# Fitting an antibody Fv to a ribonuclease P protein

This site on the ribonuclease P protein component from Bacteroidota posed a mixed chemical problem. Its aromatic and aliphatic side chains lay among lysines and arginines, spread over strands, loops and a partly polar helix. A binder had to cover the nonpolar patches while accommodating the charges around them.

Target: MRFTFSKDEKLTSSKLFDAIHKEGKTLKSFPFSVRFIDASLEAAVERQIAVVVPKRSIKSAVHRNTLKRQMRELYRLNRHRIKGPSQQQAWSLRYLGNRLNDYAFLEEGFLKLIQSYNTYYEELSSKKLG

Starting Fv: VH: QVQLQQSGPRLVRPSQTLSLTCAISGDSSSIRVYYWSWIRQSPSRGLEWLGRTYLGSSGLNDYAVSVKSRITVNPDTSRNQFTLQLNSVTPEDTALYYCARTPLFGIDGDFDYWGQGTLVTVSS VL: QSALTQPASVSGSPGQSITISCTGTSSDVGEYLFFSWYQQHPDKAPKVLLYDDSKRASGVSSRFSGSKSGNTASLTISGLQAEDQADYHCSSLARNNQYVFGGGTKLTVL

A model of the two together, with the target as the first chain:
Amino acid sequence: MRFTFSKDEKLTSSKLFDAIHKEGKTLKSFPFSVRFIDASLEAAVERQIAVVVPKRSIKSAVHRNTLKRQMRELYRLNRHRIKGPSQQQAWSLRYLGNRLNDYAFLEEGFLKLIQSYNTYYEELSSKKLG
Amino acid sequence: QVQLQQSGPRLVRPSQTLSLTCAISGDSSSIRVYYWSWIRQSPSRGLEWLGRTYLGSSGLNDYAVSVKSRITVNPDTSRNQFTLQLNSVTPEDTALYYCARTPLFGIDGDFDYWGQGTLVTVSS
Amino acid sequence: QSALTQPASVSGSPGQSITISCTGTSSDVGEYLFFSWYQQHPDKAPKVLLYDDSKRASGVSSRFSGSKSGNTASLTISGLQAEDQADYHCSSLARNNQYVFGGGTKLTVL
Repeated sequence: MRFTFSKDEKLTSSKLFDAIHKEGKTLKSFPFSVRFIDASLEAAVERQIAVVVPKRSIKSAVHRNTLKRQMRELYRLNRHRIKGPSQQQAWSLRYLGNRLNDYAFLEEGFLKLIQSYNTYYEELSSKKLG
Repeated sequence: QVQLQQSGPRLVRPSQTLSLTCAISGDSSSIRVYYWSWIRQSPSRGLEWLGRTYLGSSGLNDYAVSVKSRITVNPDTSRNQFTLQLNSVTPEDTALYYCARTPLFGIDGDFDYWGQGTLVTVSS
Repeated sequence: QSALTQPASVSGSPGQSITISCTGTSSDVGEYLFFSWYQQHPDKAPKVLLYDDSKRASGVSSRFSGSKSGNTASLTISGLQAEDQADYHCSSLARNNQYVFGGGTKLTVL
């Protein structure tokens, strides 16, 4: 059985997308980066996410769609591993590579991204950051 | 301000383990939201990144392919420090060794604070 | 050799502009992201000037600017001053979270 990417989890608000670009925190794990902000979301979900594959980086539309599907699958299969704050968030997950990569390589990069994110919020909950 | 203070032996014999320590002082509240790296410099190879660790939690390490089989970077959060271990050294490992910080979130660069450097000679 | 290629030396006169290139040429590494630039004076640790291809670090003069096209990054120093005489290093993030550095460029101000 395949898990679907819920409509409620898709980031579609242009206002939130602009806020992410202006104020968002950034984590990098090759081949990805993620920018995110705290936000109040209309849906009862922990976060909304947009996956982005820039045309500048990947010129083939077929390849961009392949990568977007892989990125949504990575999120869907691994969102239970994300241990952020109770505050809702908006995420922009970007592919930074200039070619297709196999799923195992993408998975390794994505899991390290989650680990960095979780470590940050675990440190925040145990100690004030200056 | 953050300061990185390095310590360790300056002479190591071939086949032994090179061990260096980097102690972090100043704003210690920031230690857990950064990556911490070891970088070396030699006339023949220039600057060479060796590896990094995440000091707030164990197990999040990346190592340079060239030394991956010989290197360990160990965090010590309780002492606000981290160590480099490079096994089975040869004269090719003679270099000026630096520790450096990489900020996690959208601020001043990838290696924004550096230690003072430690010249390590590998010789019999 | 270095994964990033820089010219070994460049020179300029006070008041001029100079540009230092940094090119990723290794097909084994593939892609080079987030170029950074460092200034190093003799017997000193490197100091970050630019990151994320073109962003200036805090306290760095607007005389320093950066750009990227493909796998080539460029550092431009305008209004060259005597204290700009130093070694300049580029770095990039490559696949498998590998940081790579260029071989360095010695800038002489004549």

All structures and effects on binding described here were predicted by computation, and none was measured. HC and LC mark residues of the antibody's heavy and light chains, and residues without a prefix belong to the target. Numbering is sequential along each chain. Each mutant was made from and compared with the template, the best design up to that point.

## 1. HC S29Y and LC L93G

The mutant with HC S29Y and LC L93G scored far below the starting template. HC Ser29 in CDR-H1 had made no steady contact, and LC Leu93 in CDR-L3 had only grazed Phe30. The mutant could not be placed reliably on the target, so contacts explained little and neither change could be singled out.

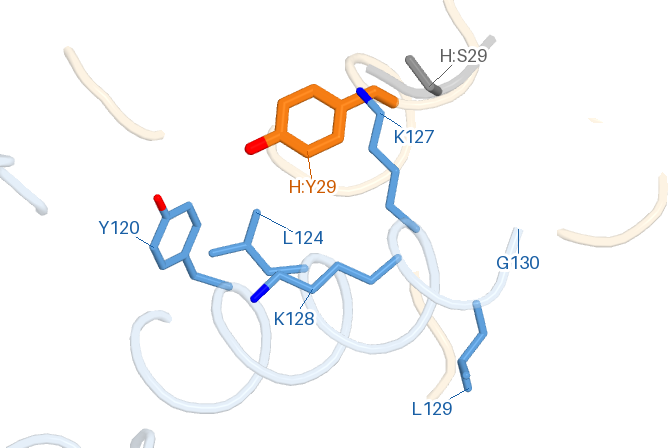
HC S29Y is shown near Tyr120, Leu124 and Lys127, with the old side chain gray, the new one orange and target residues blue. Dashes in these pictures mark polar contacts in a single prediction; a bond that most other predictions lack is treated as absent in the text.

## 2. HC R32N

HC R32N gave a poorer predicted binder. In CDR-H1, HC Arg32 had rested against Glu123 and formed a salt bridge with it. The shorter, neutral asparagine could not keep that charge pairing, a plausible cause, although the mutant's pose was uncertain.

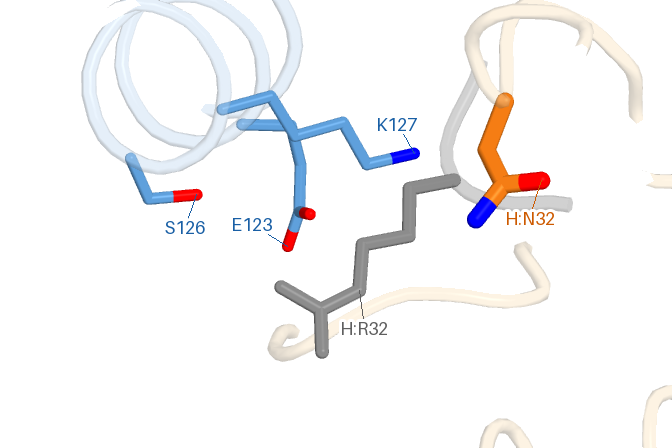
HC R32N is shown with Glu123, Ser126 and Lys127.

## 3. LC N97L

LC N97L was predicted to destabilize the complex greatly. LC Asn97 in CDR-L3 had hydrogen-bonded to the Phe30 backbone, which a leucine side chain cannot do. That loss may have been responsible, but there was no dependable model of the new interface.

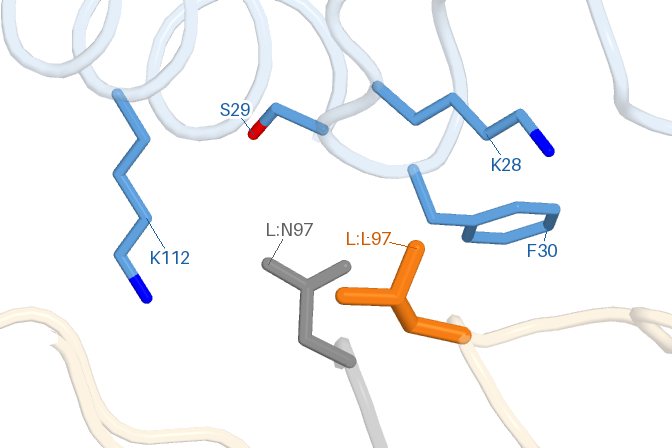
LC N97L is shown with Lys28, Ser29 and Phe30.

## 4. HC Y54F and LC L93Y

With HC Y54F and LC L93Y, the modelled interaction got much stronger, and this mutant became the template. In CDR-H2, HC Phe54 kept the tyrosine's contact with Thr119 and added Ser116 on the same helix. LC Tyr93 lay against Lys28 and hydrogen-bonded to the Phe30 backbone, where leucine had hardly reached the target.

Elsewhere, LC Asp52 switched its salt bridge from Lys28 to Arg35, HC Tyr35 lost its hydrogen bond to Ser116, and HC Asp62 lost its salt bridge to Lys112. This mutant alone could not divide the credit between the changes.

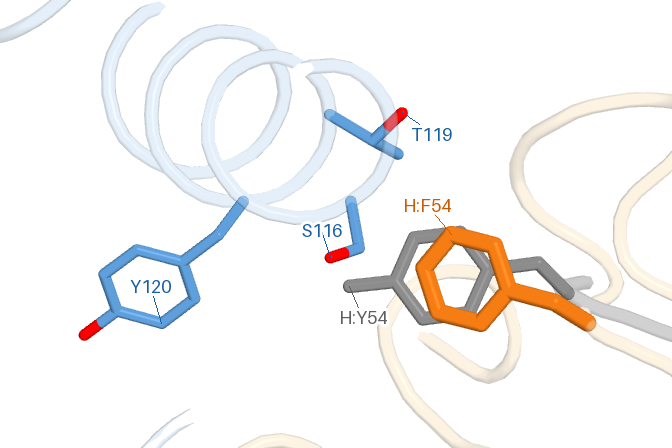
HC Y54F is shown with Ser116, Thr119 and Tyr120.

## 5. HC F54Y

The reversal HC F54Y scored below the new template. The restored tyrosine touched Thr119 but no longer packed against Ser116. This isolated a benefit from phenylalanine and suggested that the extra hydroxyl fitted poorly against the helix.

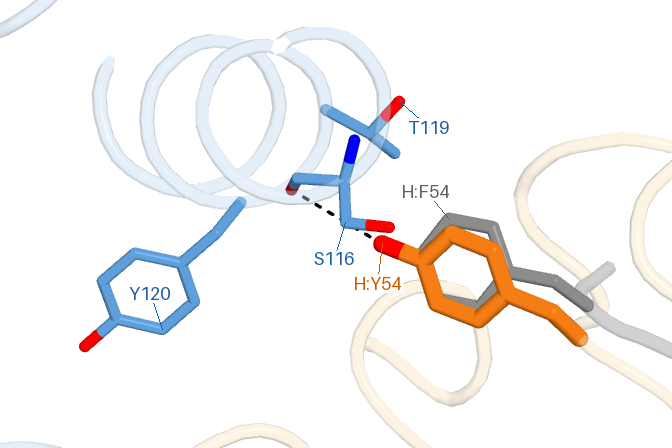
HC F54Y is shown with Ser116, Thr119 and Tyr120.

## 6. HC S29W and LC Y93E

Combining HC S29W with LC Y93E produced a much poorer predicted binder. HC Trp29 met Tyr120, Glu123, Leu124 and Lys127, whereas serine had only brushed Lys127. LC Glu93 formed a salt bridge with Lys28 but gave up the tyrosine's packing and backbone hydrogen bond, and HC Asp110 lost its own bridge to Lys28. The new contacts apparently did not repay the losses, though either change could have been at fault.

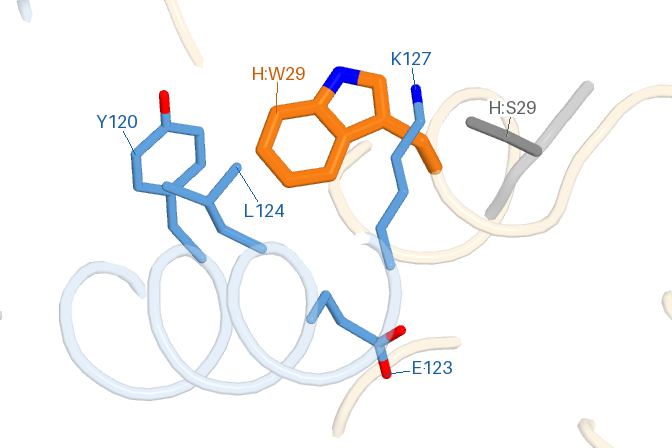
HC S29W is shown with Tyr120, Glu123, Leu124 and Lys127.

## 7. HC G106L

HC G106L was predicted to stabilize the complex and was carried forward. HC Gly106 in CDR-H3 had scarcely met Thr26, whereas leucine packed against that strand residue and formed a backbone-to-backbone hydrogen bond with it. Besides adding nonpolar surface, replacing the flexible glycine may have steadied the loop in a shape suited to the strand.

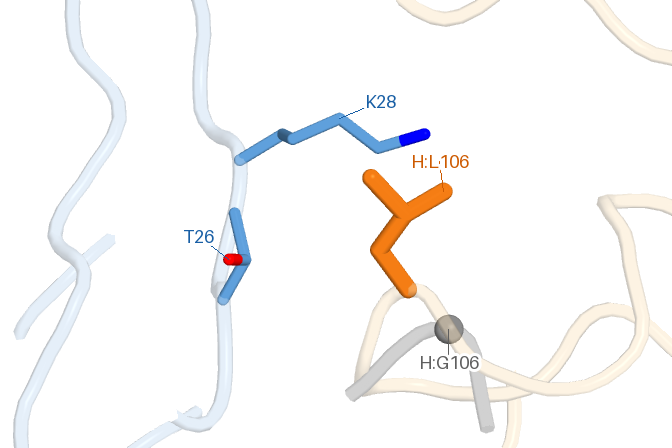
HC G106L is shown with Thr26 and Lys28.

## 8. HC L60K

The modelled interaction got much weaker with HC L60K. HC Leu60 in CDR-H2 had covered Lys112, Gln115 and Ser116. Lysine traded this packing for a salt bridge with Glu108, while HC Phe54 lost Ser116 and HC Val33 lost Tyr120. A positive charge near Lys112 probably disturbed the fit along the helix.

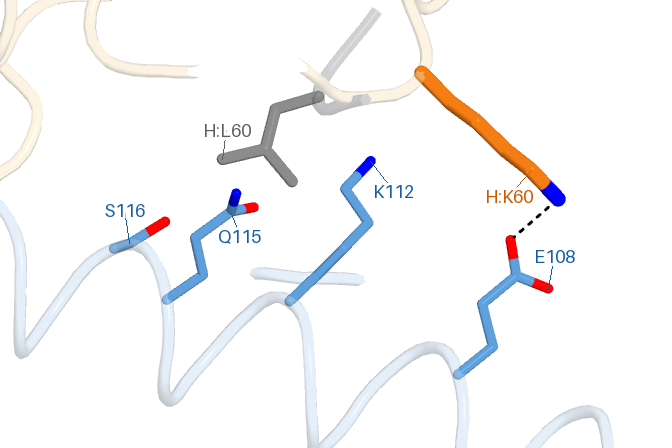
HC L60K is shown with Glu108, Lys112, Gln115 and Ser116.

## 9. HC I107D

HC I107D yielded a better predicted binder, which became the template. HC Ile107 in CDR-H3 had lacked a consistent partner. Aspartate lay against Lys25, hydrogen-bonded to the Thr26 backbone and formed a salt bridge with Arg35, so a short carboxylate seemed well matched to these basic strands. Elsewhere, HC Asp62 regained its bridge to Lys112, and HC Asp110 lost its bridge to Lys28.

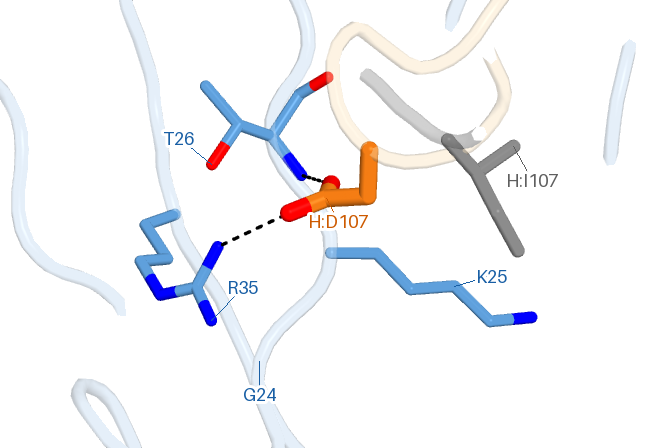
HC I107D is shown with Lys25, Thr26 and Arg35.

## 10. LC F34T

LC F34T was predicted to destabilize the complex. The ring of LC Phe34 in CDR-L1 had rested on Lys28 and Leu96, but threonine only skimmed Lys28. It was probably too small to cover the nonpolar surface offered by Leu96 and the lysine's hydrocarbon stem.

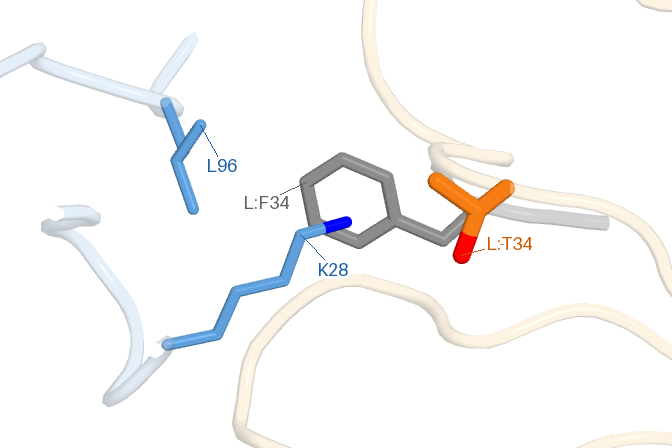
LC F34T is shown with Lys28 and Leu96.

## 11. HC S30H and LC E31W

Together, HC S30H and LC E31W scored about level with the template and were not kept. HC His30 preserved the serine's hydrogen bond to Glu123 and reached Lys127. LC Trp31 still touched Asn98 but lost the glutamate's hydrogen bond to its backbone, along with packing against Phe30 and Gly97. Gains and losses may have cancelled.

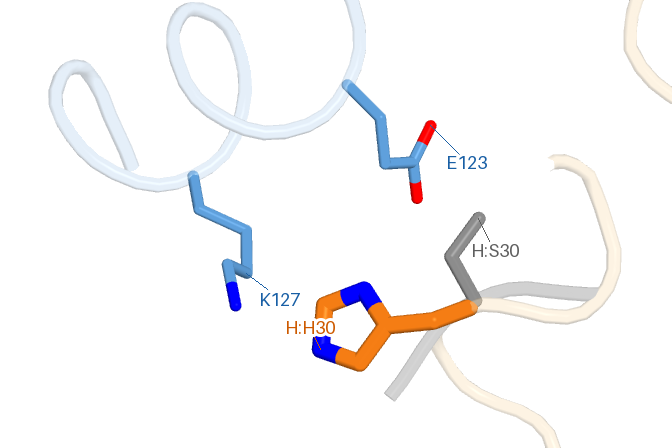
HC S30H is shown with Glu123 and Lys127.

## 12. HC F54L and LC A94V

HC F54L with LC A94V left predicted binding about the same, so the template stood. HC Leu54 covered Ser116 and Thr119 as phenylalanine had, suggesting that this contact did not require a ring. LC Val94, like the alanine before it, made only marginal contact with Phe30.

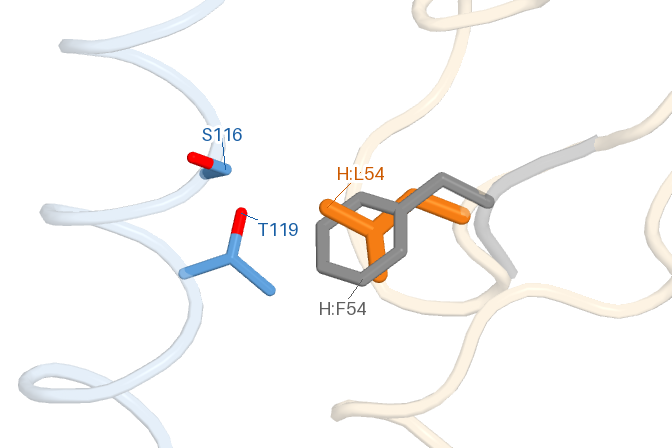
HC F54L is shown with Ser116 and Thr119.

## 13. HC L60D

The modelled interaction held steady with HC L60D, which was not adopted. Aspartate gave up the leucine's packing against Gln115 and Ser116 but stayed beside Lys112 and formed a salt bridge with it. The complementary charge may have offset the lost packing.

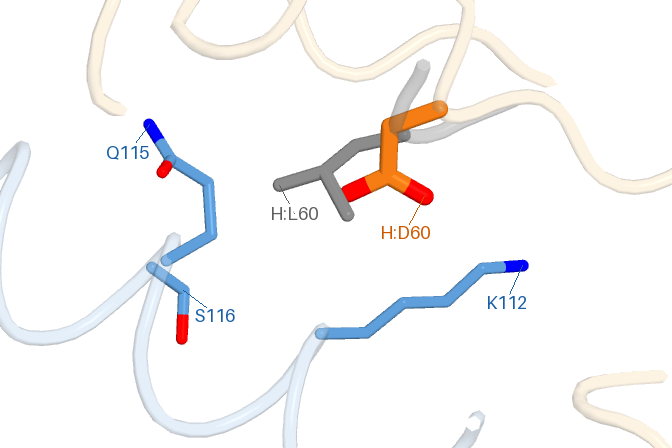
HC L60D is shown with Lys112, Gln115 and Ser116.

## 14. HC S29D

HC S29D made no clear difference to predicted binding, and serine was retained. Both side chains merely brushed Lys127. Placing an acid near this lysine was not enough to create a salt bridge.

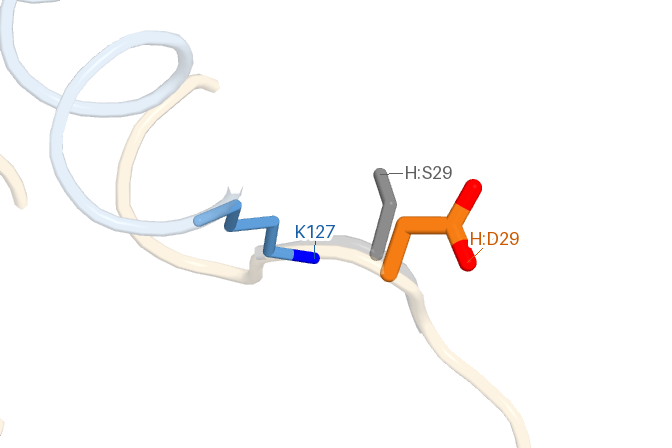
HC S29D is shown with Lys127.

## 15. HC F54N and HC S58Y

The mutant carrying HC F54N and HC S58Y was a comparable predicted binder and did not replace the template. HC Asn54 lost the phenylalanine's packing and only grazed Thr119. HC Tyr58 lay against Gln115 and Asn118, where serine had hardly reached Gln115. One part of CDR-H2 may have compensated for another.

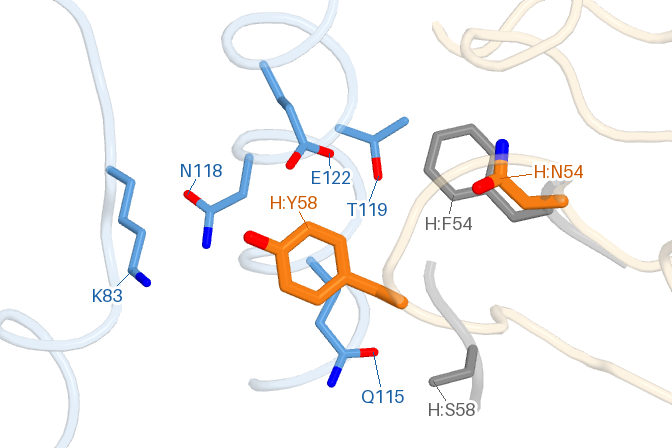
HC S58Y and HC F54N are shown with Gln115, Asn118, Thr119 and Glu122, with the old binder laid onto the new pose.

## 16. LC Y93W

LC Y93W scored on a par with the template, which kept its tyrosine. Tryptophan lost the hydrogen bond to the Phe30 backbone but extended the packing from Lys28 and Phe30 to Ser29 and Leu96. The broader ring apparently made up for the missing bond.

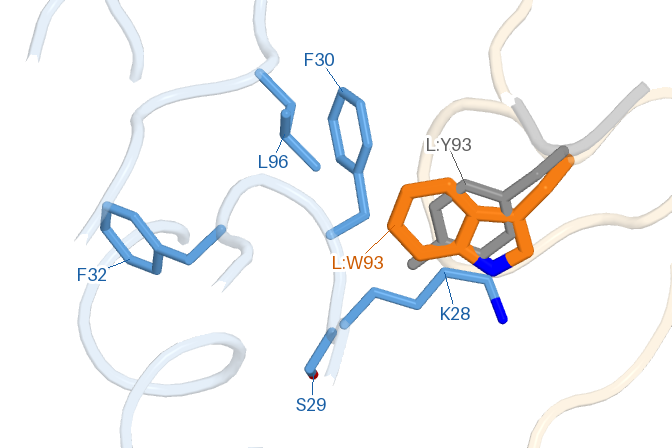
LC Y93W is shown with Lys28, Ser29, Phe30 and Leu96.

## 17. HC L60E

HC L60E left the predicted stability of the complex essentially unchanged and was not kept. Of the leucine's partners, glutamate retained only Lys112, without a salt bridge. New hydrogen bonds from the HC Gly56 backbone to Gln115 and Thr119 may have balanced the loss.

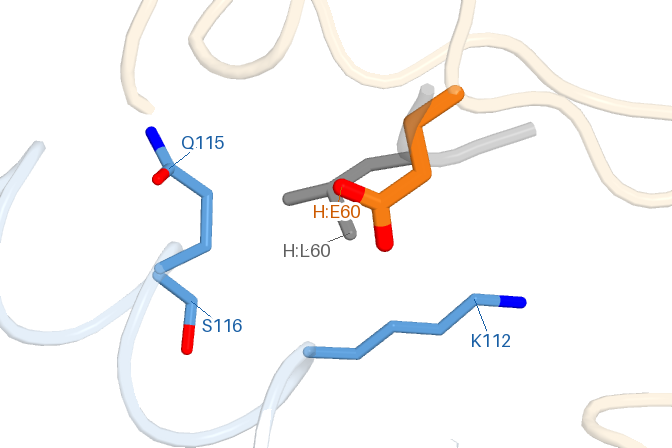
HC L60E is shown with Lys112, Gln115 and Ser116.

## The best design

Mutant 9 was the best overall, carrying HC Y54F, HC G106L, HC I107D and LC L93Y. It was a far better predicted binder than the start, with a confidently modelled interface.

Final Fv: VH: QVQLQQSGPRLVRPSQTLSLTCAISGDSSSIRVYYWSWIRQSPSRGLEWLGRTFLGSSGLNDYAVSVKSRITVNPDTSRNQFTLQLNSVTPEDTALYYCARTPLFLDDGDFDYWGQGTLVTVSS VL: QSALTQPASVSGSPGQSITISCTGTSSDVGEYLFFSWYQQHPDKAPKVLLYDDSKRASGVSSRFSGSKSGNTASLTISGLQAEDQADYHCSSYARNNQYVFGGGTKLTVL

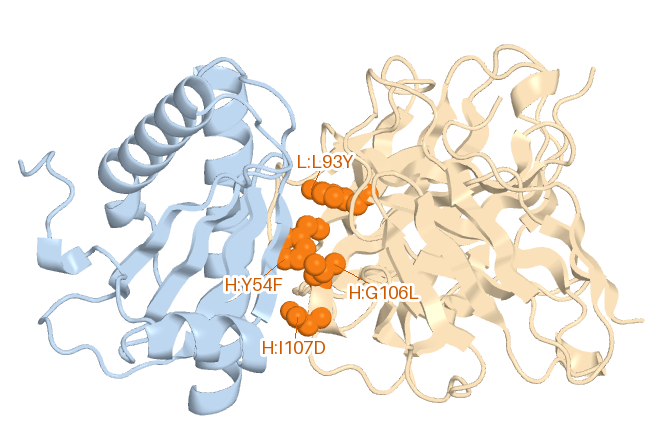
The final complex is shown with the target pale blue, the binder pale orange and the side chains that differ from the start as orange spheres.

## What the target wanted from a binder

Along the strands, the predictions favored a nonpolar CDR-H3 with a well-placed acid. HC Leu106 paired with Thr26 and HC Asp107 with Arg35, while HC Leu104 and HC Phe105, never varied, covered Leu27 and Tyr120. Around Lys28, Phe30 and Leu96, they favored rings, namely LC Phe34 and tyrosine or tryptophan at LC position 93, with LC Asn97 hydrogen-bonding to the target backbone.

Along the helix, the predictions favored HC Arg32 opposite Glu123 and phenylalanine over tyrosine at HC position 54, where leucine and asparagine were tolerated alongside other changes. HC position 60 accepted leucine or either acid.

The choices to avoid were lysine at HC position 60, threonine in place of the LC Phe34 ring, and loss of the polar contacts of HC Arg32 or LC Asn97. Large aromatics at HC position 29 and glycine or glutamate at LC position 93 were also suspect, but their predicted costs were only seen in combination.